# Editing an antibody Fv against a SUI1 domain-containing protein

The target was a SUI1 domain-containing protein from Heterotrichida, or possibly one domain of it: MSFGNSIVDDLEETTNTTNYVHVRIQKRNKRKCLTLIEGMPTDIDLKKVLKYFKKAFSCNGTIVINPETEEKIIQLTGDNRKEVEKFLKEEYIVPENCVKVHGT

The starting Fv, numbered sequentially along its heavy (H:) and light (L:) chains, was: VH: EVQLVESGGGLVQPGGSLRLSCAASGFTFSKFNMNWVRQAPGKGLEWVSYIYHVLEFTYYADSVKGRFTISRDNAKNSLYLQMNSLRAEDTAVYYCARQLRKAKPNTLEIYFDYWGQGTLVTVSS VL: DIVMTQSPLSLPVTPGEPASISCRSSQSLVNYGGQNALDWYLQKPGQSPQLLIYLASNLDSGVPDRFSGSGSGTDFTLKISRVEAEDVGVYYCMQNLIGSTFGQGTRLEIK

Every structure and binding outcome here was predicted by a computer model, and none was measured.

## Round 1: H:H53R

H:H53R, in CDR-H2, was predicted to be strongly deleterious and was dropped. The histidine had no persistent contact with the target, and the arginine variant could not be placed reliably, so the contacts offered no explanation.

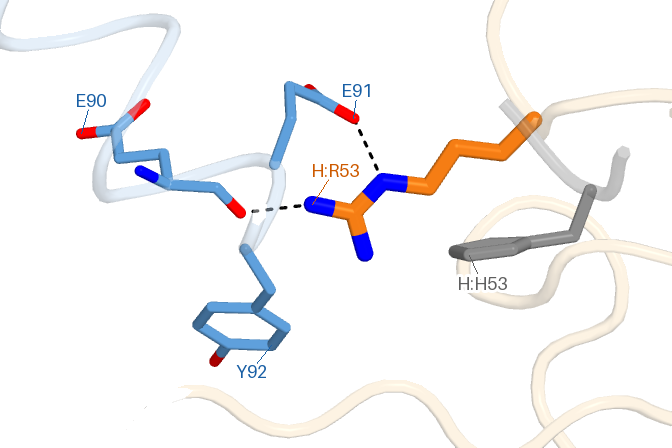
H:H53R near target E90, E91 and Y92, with the old side chain gray, the new one orange and target residues blue. The close-ups each come from a single predicted structure, whose polar contacts are dashed; a bond that most other predictions lack is treated as absent in the text.

## Round 2: H:F57Q and L:Y32F

Pairing H:F57Q in CDR-H2 with L:Y32F in CDR-L1 strengthened the modelled interaction, and both entered the running best. H:Q57 still lay against target I44 and D45, but traded the ring's packing on K48 and V49 for hydrogen bonds to the D43 and D45 backbone. L:F32 stayed among target N19, Y20, V21, P41, V94 and C98, losing P95 and the hydrogen bond to G39 while its backbone bonded to N19.

Elsewhere, H:H53 gained a hydrogen bond to target E91, and H:R101 lost its salt bridge to target D43. This round alone could not apportion the credit.

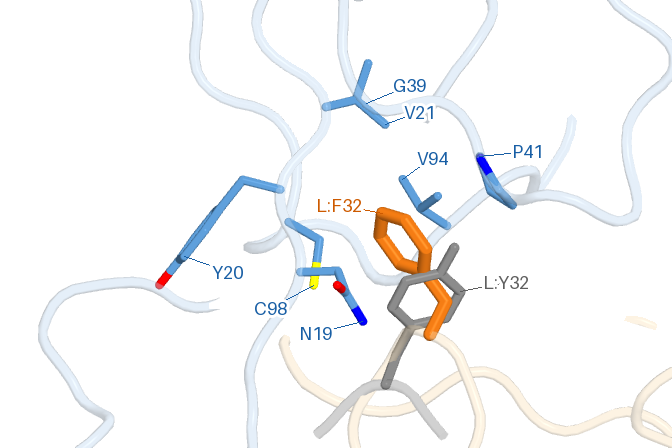
L:Y32F among target N19, Y20, V21, P41 and V94, with the old binder laid onto the new pose.

## Round 3: H:Y52F

The predicted effect of H:Y52F in CDR-H2 was positive, and the edit was kept. Both rings rested on target I44 and I93, while neighbouring H:H53 gained a hydrogen bond to the target E91 backbone. The isoleucines probably made a better setting for a ring with no hydroxyl to desolvate.

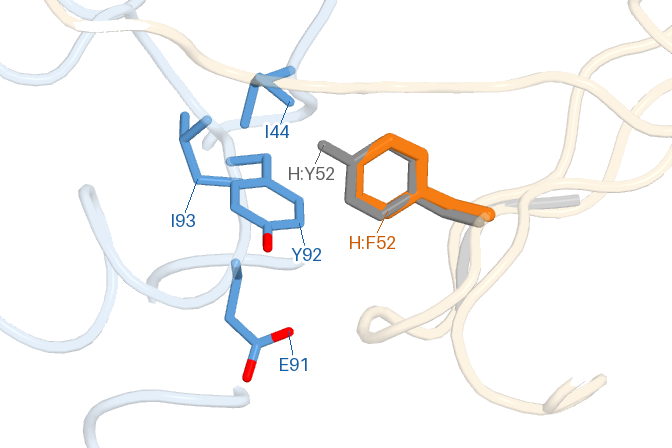
H:Y52F with target I44, E91, Y92 and I93.

## Round 4: H:H53R

Tried on the new running best, H:H53R left the Fv less likely to bind, by the model, and was discarded. Arginine replaced histidine's hydrogen bonds to target E91 with a salt bridge and packing, and reached the E90 backbone. However, H:V54 lost target F87 and H:L55 lost target K48, suggesting that the longer side chain unsettled the loop.

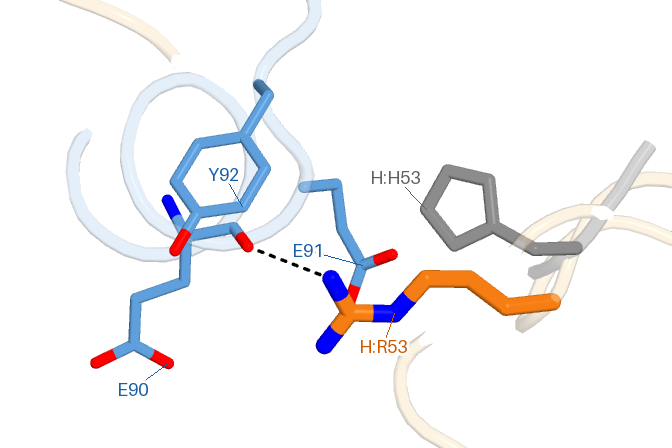
H:H53R beside target E90, E91 and Y92.

## Round 5: L:F32Y

The reversion L:F32Y was predicted to be highly damaging, so phenylalanine stayed. Tyrosine covered the same target residues and restored the hydrogen bond to the G39 backbone, while H:H53 lost its bond to the target E91 backbone. The restored bond may not have repaid the cost of burying a hydroxyl.

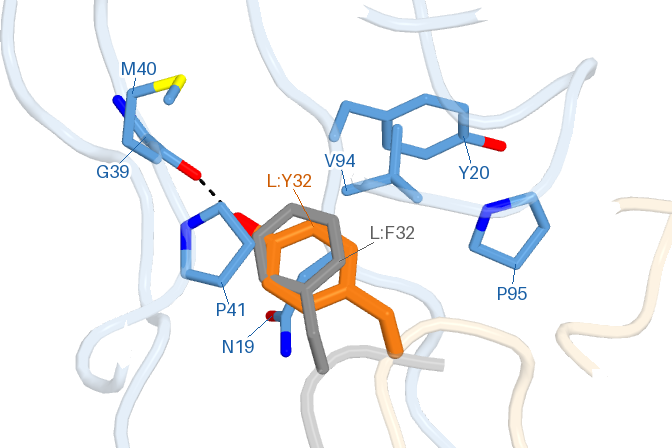
L:F32Y with target N19, Y20, G39, P41 and V94.

## Round 6: H:A103Y and L:F32W

With H:A103Y in CDR-H3 and L:F32W, the modelled interaction became much weaker, and neither was kept. The pose shifted: L:W32 sat against target T42, while H:Y103 left alanine's partner, target Y92, for P41, V94, P95 and C98. The tyrosine thus took over part of the patch L:F32 had covered. Extra bulk at either site could have driven the rearrangement.

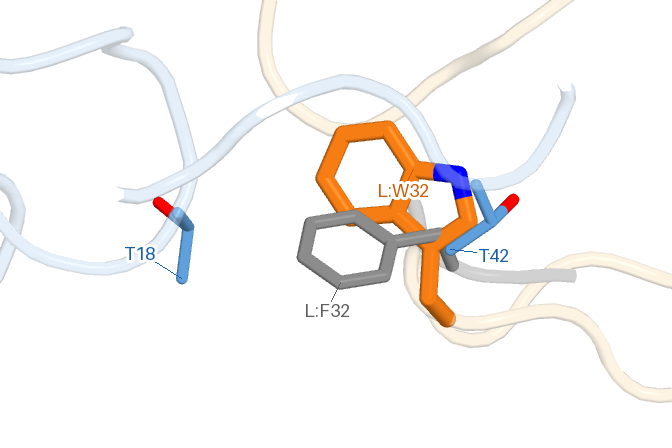
L:F32W with target T18 and T42, the old binder laid onto the new pose.

## Round 7: L:F32N

L:F32N had a strongly negative predicted effect and was rejected. No dependable pose emerged, but a small polar amide was presumably a poor substitute for a ring spanning target Y20, V21, P41 and V94.

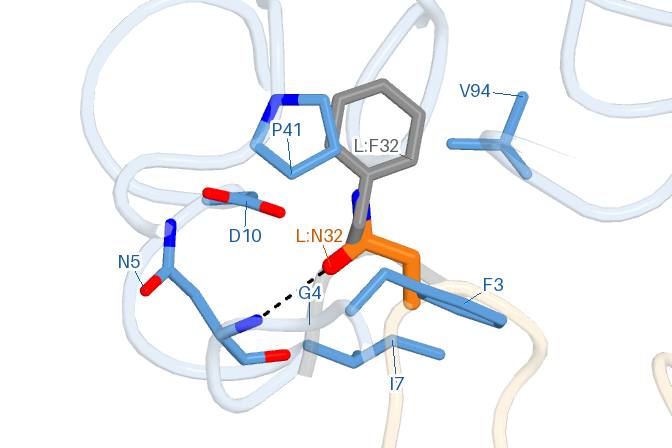
L:F32N with target F3, G4, N5, I7, D10, P41 and V94.

## Round 8: L:F32H

By the model, L:F32H made binding far less likely, and the running best stood. Histidine retained most of phenylalanine's packing and hydrogen-bonded to the target backbone at N19 and G39, but lost C98. As with tyrosine, H:H53 also lost its bond to the target E91 backbone. A polar ring again seemed ill suited to this largely nonpolar patch.

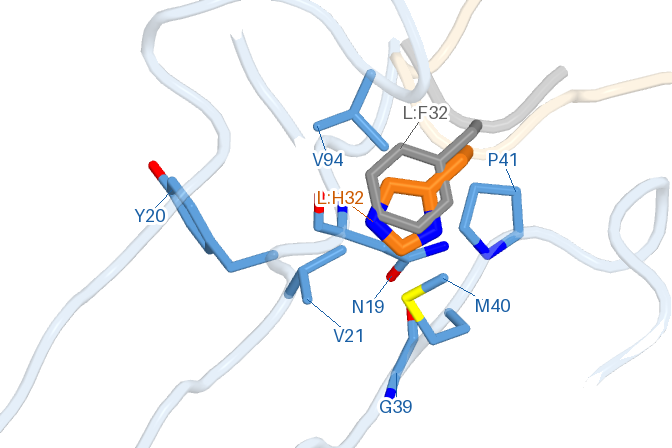
L:F32H among target N19, Y20, V21, G39, P41 and V94.

## Round 9: H:P105K

H:P105K, in CDR-H3, was predicted to be beneficial and joined the running best. Lysine preserved proline's backbone-to-backbone hydrogen bonds with target E96 and N97, though a further bond to N97 disappeared, and H:R101 gained packing against target I93. The lysine formed no salt bridge, so the gain may have come from relaxing proline's constraint on the loop.

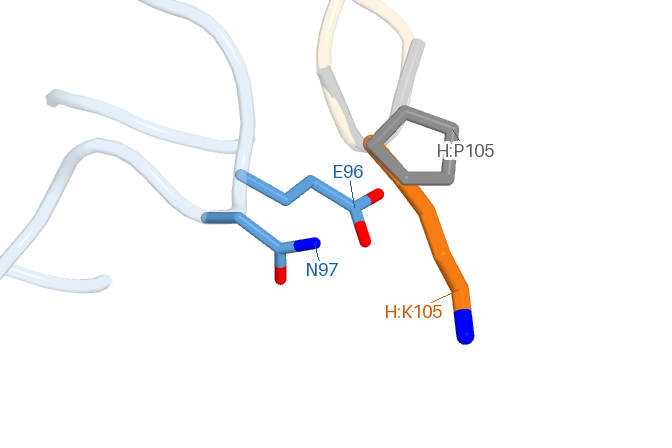
H:P105K beside target E96 and N97.

## Round 10: H:E56P and H:T107N

Together, H:E56P in CDR-H2 and H:T107N in CDR-H3 were predicted to be severely deleterious and were set aside. Proline kept the backbone hydrogen bond to target K48 and packed against it, but gave up glutamate's salt bridge to K51. H:N107, like the threonine, only grazed target P95.

H:L55 also lost target K48, and the salt bridge from H:R101 to target D43, present again by then, broke. Proline looked the likelier cause, although it was not tested alone.

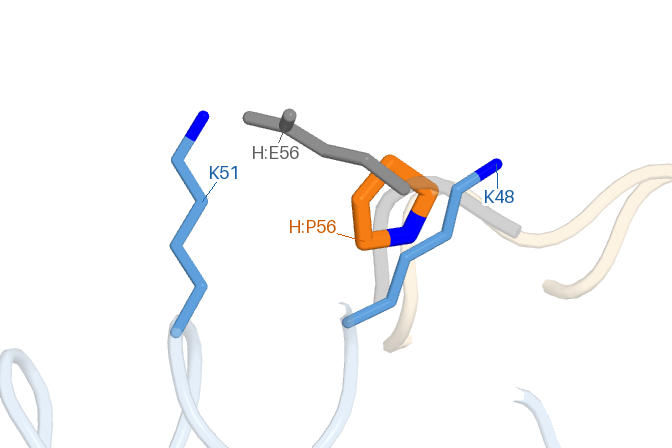
H:E56P with target K48 and K51.

## Round 11: H:N106Y and L:F32L

Combining H:N106Y in CDR-H3 with L:F32L sharply weakened the modelled interaction, and both were dropped. The edits removed an amide bonded to target N97 and the ring covering the target's Y20 patch. Leucine may have filled that patch poorly, but without a reliable pose or separate edits, the cause remained open.

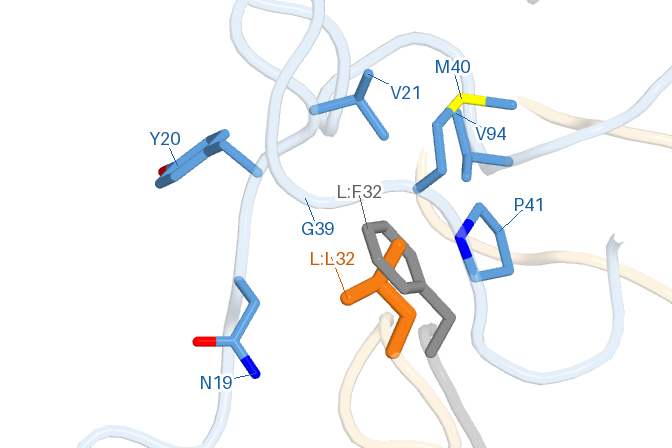
L:F32L with target N19, Y20, V21, P41 and V94.

## Round 12: H:L55G and H:N106D

The predicted effect of H:L55G with H:N106D was strongly negative, leaving the running best unchanged. H:L55, in CDR-H2, had nestled against target helix residues K48, V49, Y52 and F87, which glycine had no side chain to cover. H:D106 put a negative charge at a position that had bonded to target N97, next to acidic E96. Either could have hurt, and the model found no trustworthy pose.

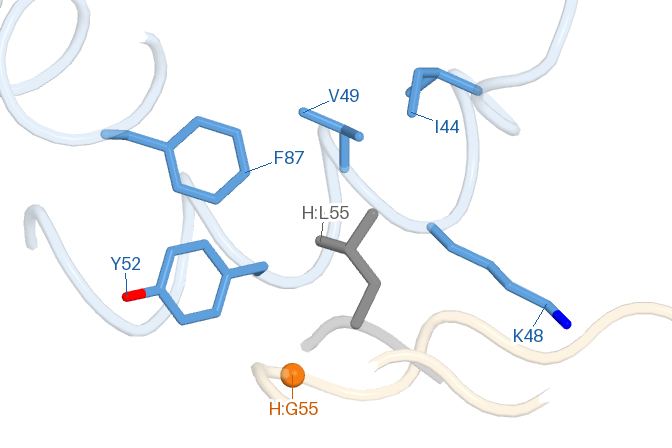
H:L55G with target I44, K48, V49, Y52 and F87.

## Round 13: H:E56D

H:E56D was predicted to be neutral and was not adopted. The shorter aspartate only brushed target K48, losing both the backbone hydrogen bond there and the K51 salt bridge. That bridge therefore seemed dispensable, and its loss alone was unlikely to explain round 10.

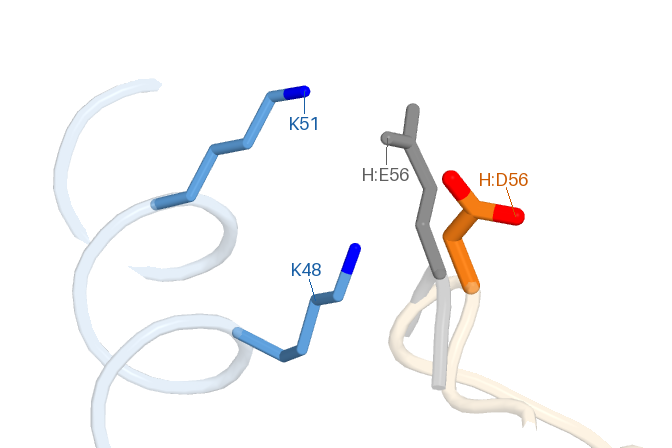
H:E56D near target K48 and K51.

## Round 14: H:K105G and H:N106Y

H:K105G with H:N106Y was predicted to be tolerated, but did not displace the running best. Glycine maintained backbone hydrogen bonds to target E96 and N97, and tyrosine exchanged asparagine's bond to N97 for packing on N97 and C98. H:K104 lost its backbone bond to target E96. Unless the edits offset each other, the H:K105 side chain mattered little, and L:F32L was the likelier problem in round 11.

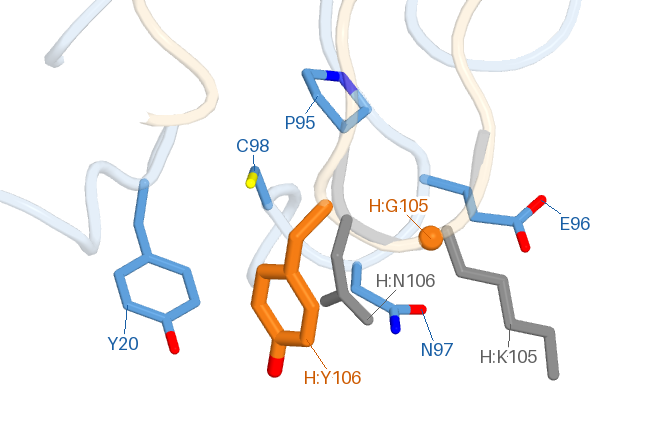
H:K105G and H:N106Y with target Y20, P95, E96, N97 and C98.

## Round 15: H:N106S

H:N106S left the modelled interaction about as strong as before, and asparagine was retained. Serine lost the hydrogen bond to target N97 and only skimmed P95 and N97. H:K105 picked up packing and a backbone bond to target N97, perhaps compensating.

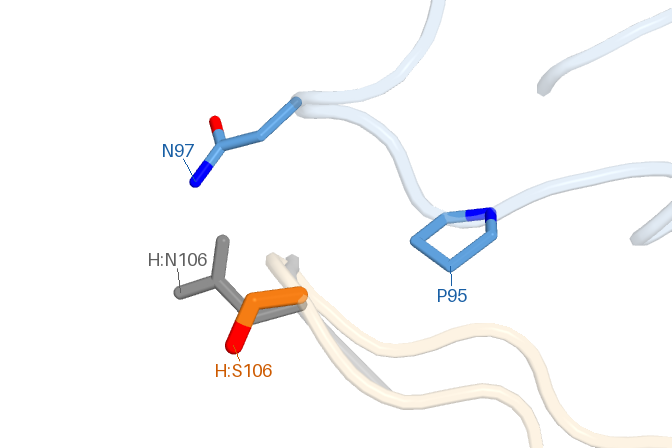
H:N106S beside target P95 and N97.

## Round 16: H:V54T and H:I110V

H:V54T in CDR-H2 with H:I110V in CDR-H3 was predicted to be very damaging, and neither was carried forward. Threonine stayed against target E91 and hydrogen-bonded to it, but lost valine's packing on Y52 and F87. H:V110 lost isoleucine's glancing contact with target D43.

H:H53 also lost its bond to the target E91 backbone, and H:R101 its packing on target I93. A hydroxyl facing the aromatic patch was a plausible cause, though the edits were not separated.

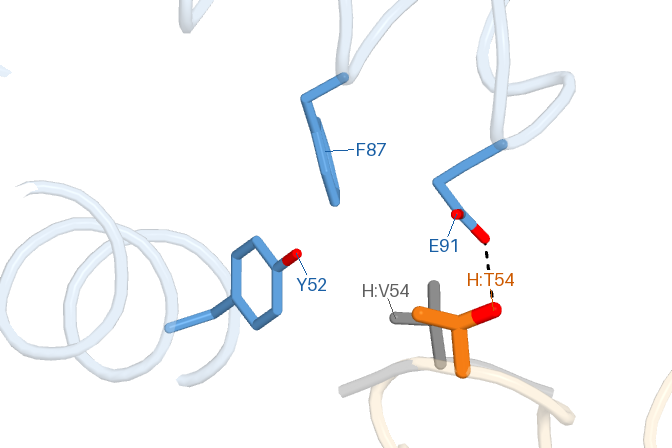
H:V54T with target Y52, F87 and E91.

## The final design and what the target wanted

The overall best came from round 9 and carried H:Y52F, H:F57Q, H:P105K and L:Y32F. By the model, it was far more likely to bind than the starting Fv, with moderate confidence in its interface.

Its sequence was: VH: EVQLVESGGGLVQPGGSLRLSCAASGFTFSKFNMNWVRQAPGKGLEWVSYIFHVLEQTYYADSVKGRFTISRDNAKNSLYLQMNSLRAEDTAVYYCARQLRKAKKNTLEIYFDYWGQGTLVTVSS VL: DIVMTQSPLSLPVTPGEPASISCRSSQSLVNFGGQNALDWYLQKPGQSPQLLIYLASNLDSGVPDRFSGSGSGTDFTLKISRVEAEDVGVYYCMQNLIGSTFGQGTRLEIK

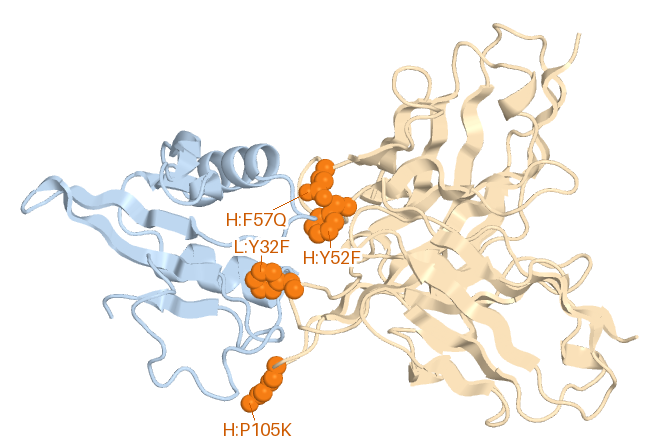
The final complex, with the target pale blue, the binder pale orange and side chains that differ from the start as orange spheres.

The predictions most clearly favored phenylalanine at L:32, against target Y20, V21, P41, V94 and C98. Tyrosine, histidine and asparagine each fared far worse, as did tryptophan and leucine within paired edits.

In CDR-H2, they favored a nonpolar ring at H:52 against target I44 and I93, and histidine over arginine at H:53 beside target E91. Paired edits suggested keeping hydrophobic H:V54 and H:L55 against target Y52 and F87, with H:Q57 bonding to the target backbone at D43 and D45.

In CDR-H3, H:R101 engaged target D43, Y92 and I93 but was never varied. H:105 met target E96 and N97 through its backbone, with lysine preferred to proline. H:106 tolerated serine, much as H:56 in CDR-H2 tolerated aspartate.

Overall, the predictions favored well-fitted nonpolar packing and argued against putting polar groups on the hydrophobic patches, even where they added a hydrogen bond.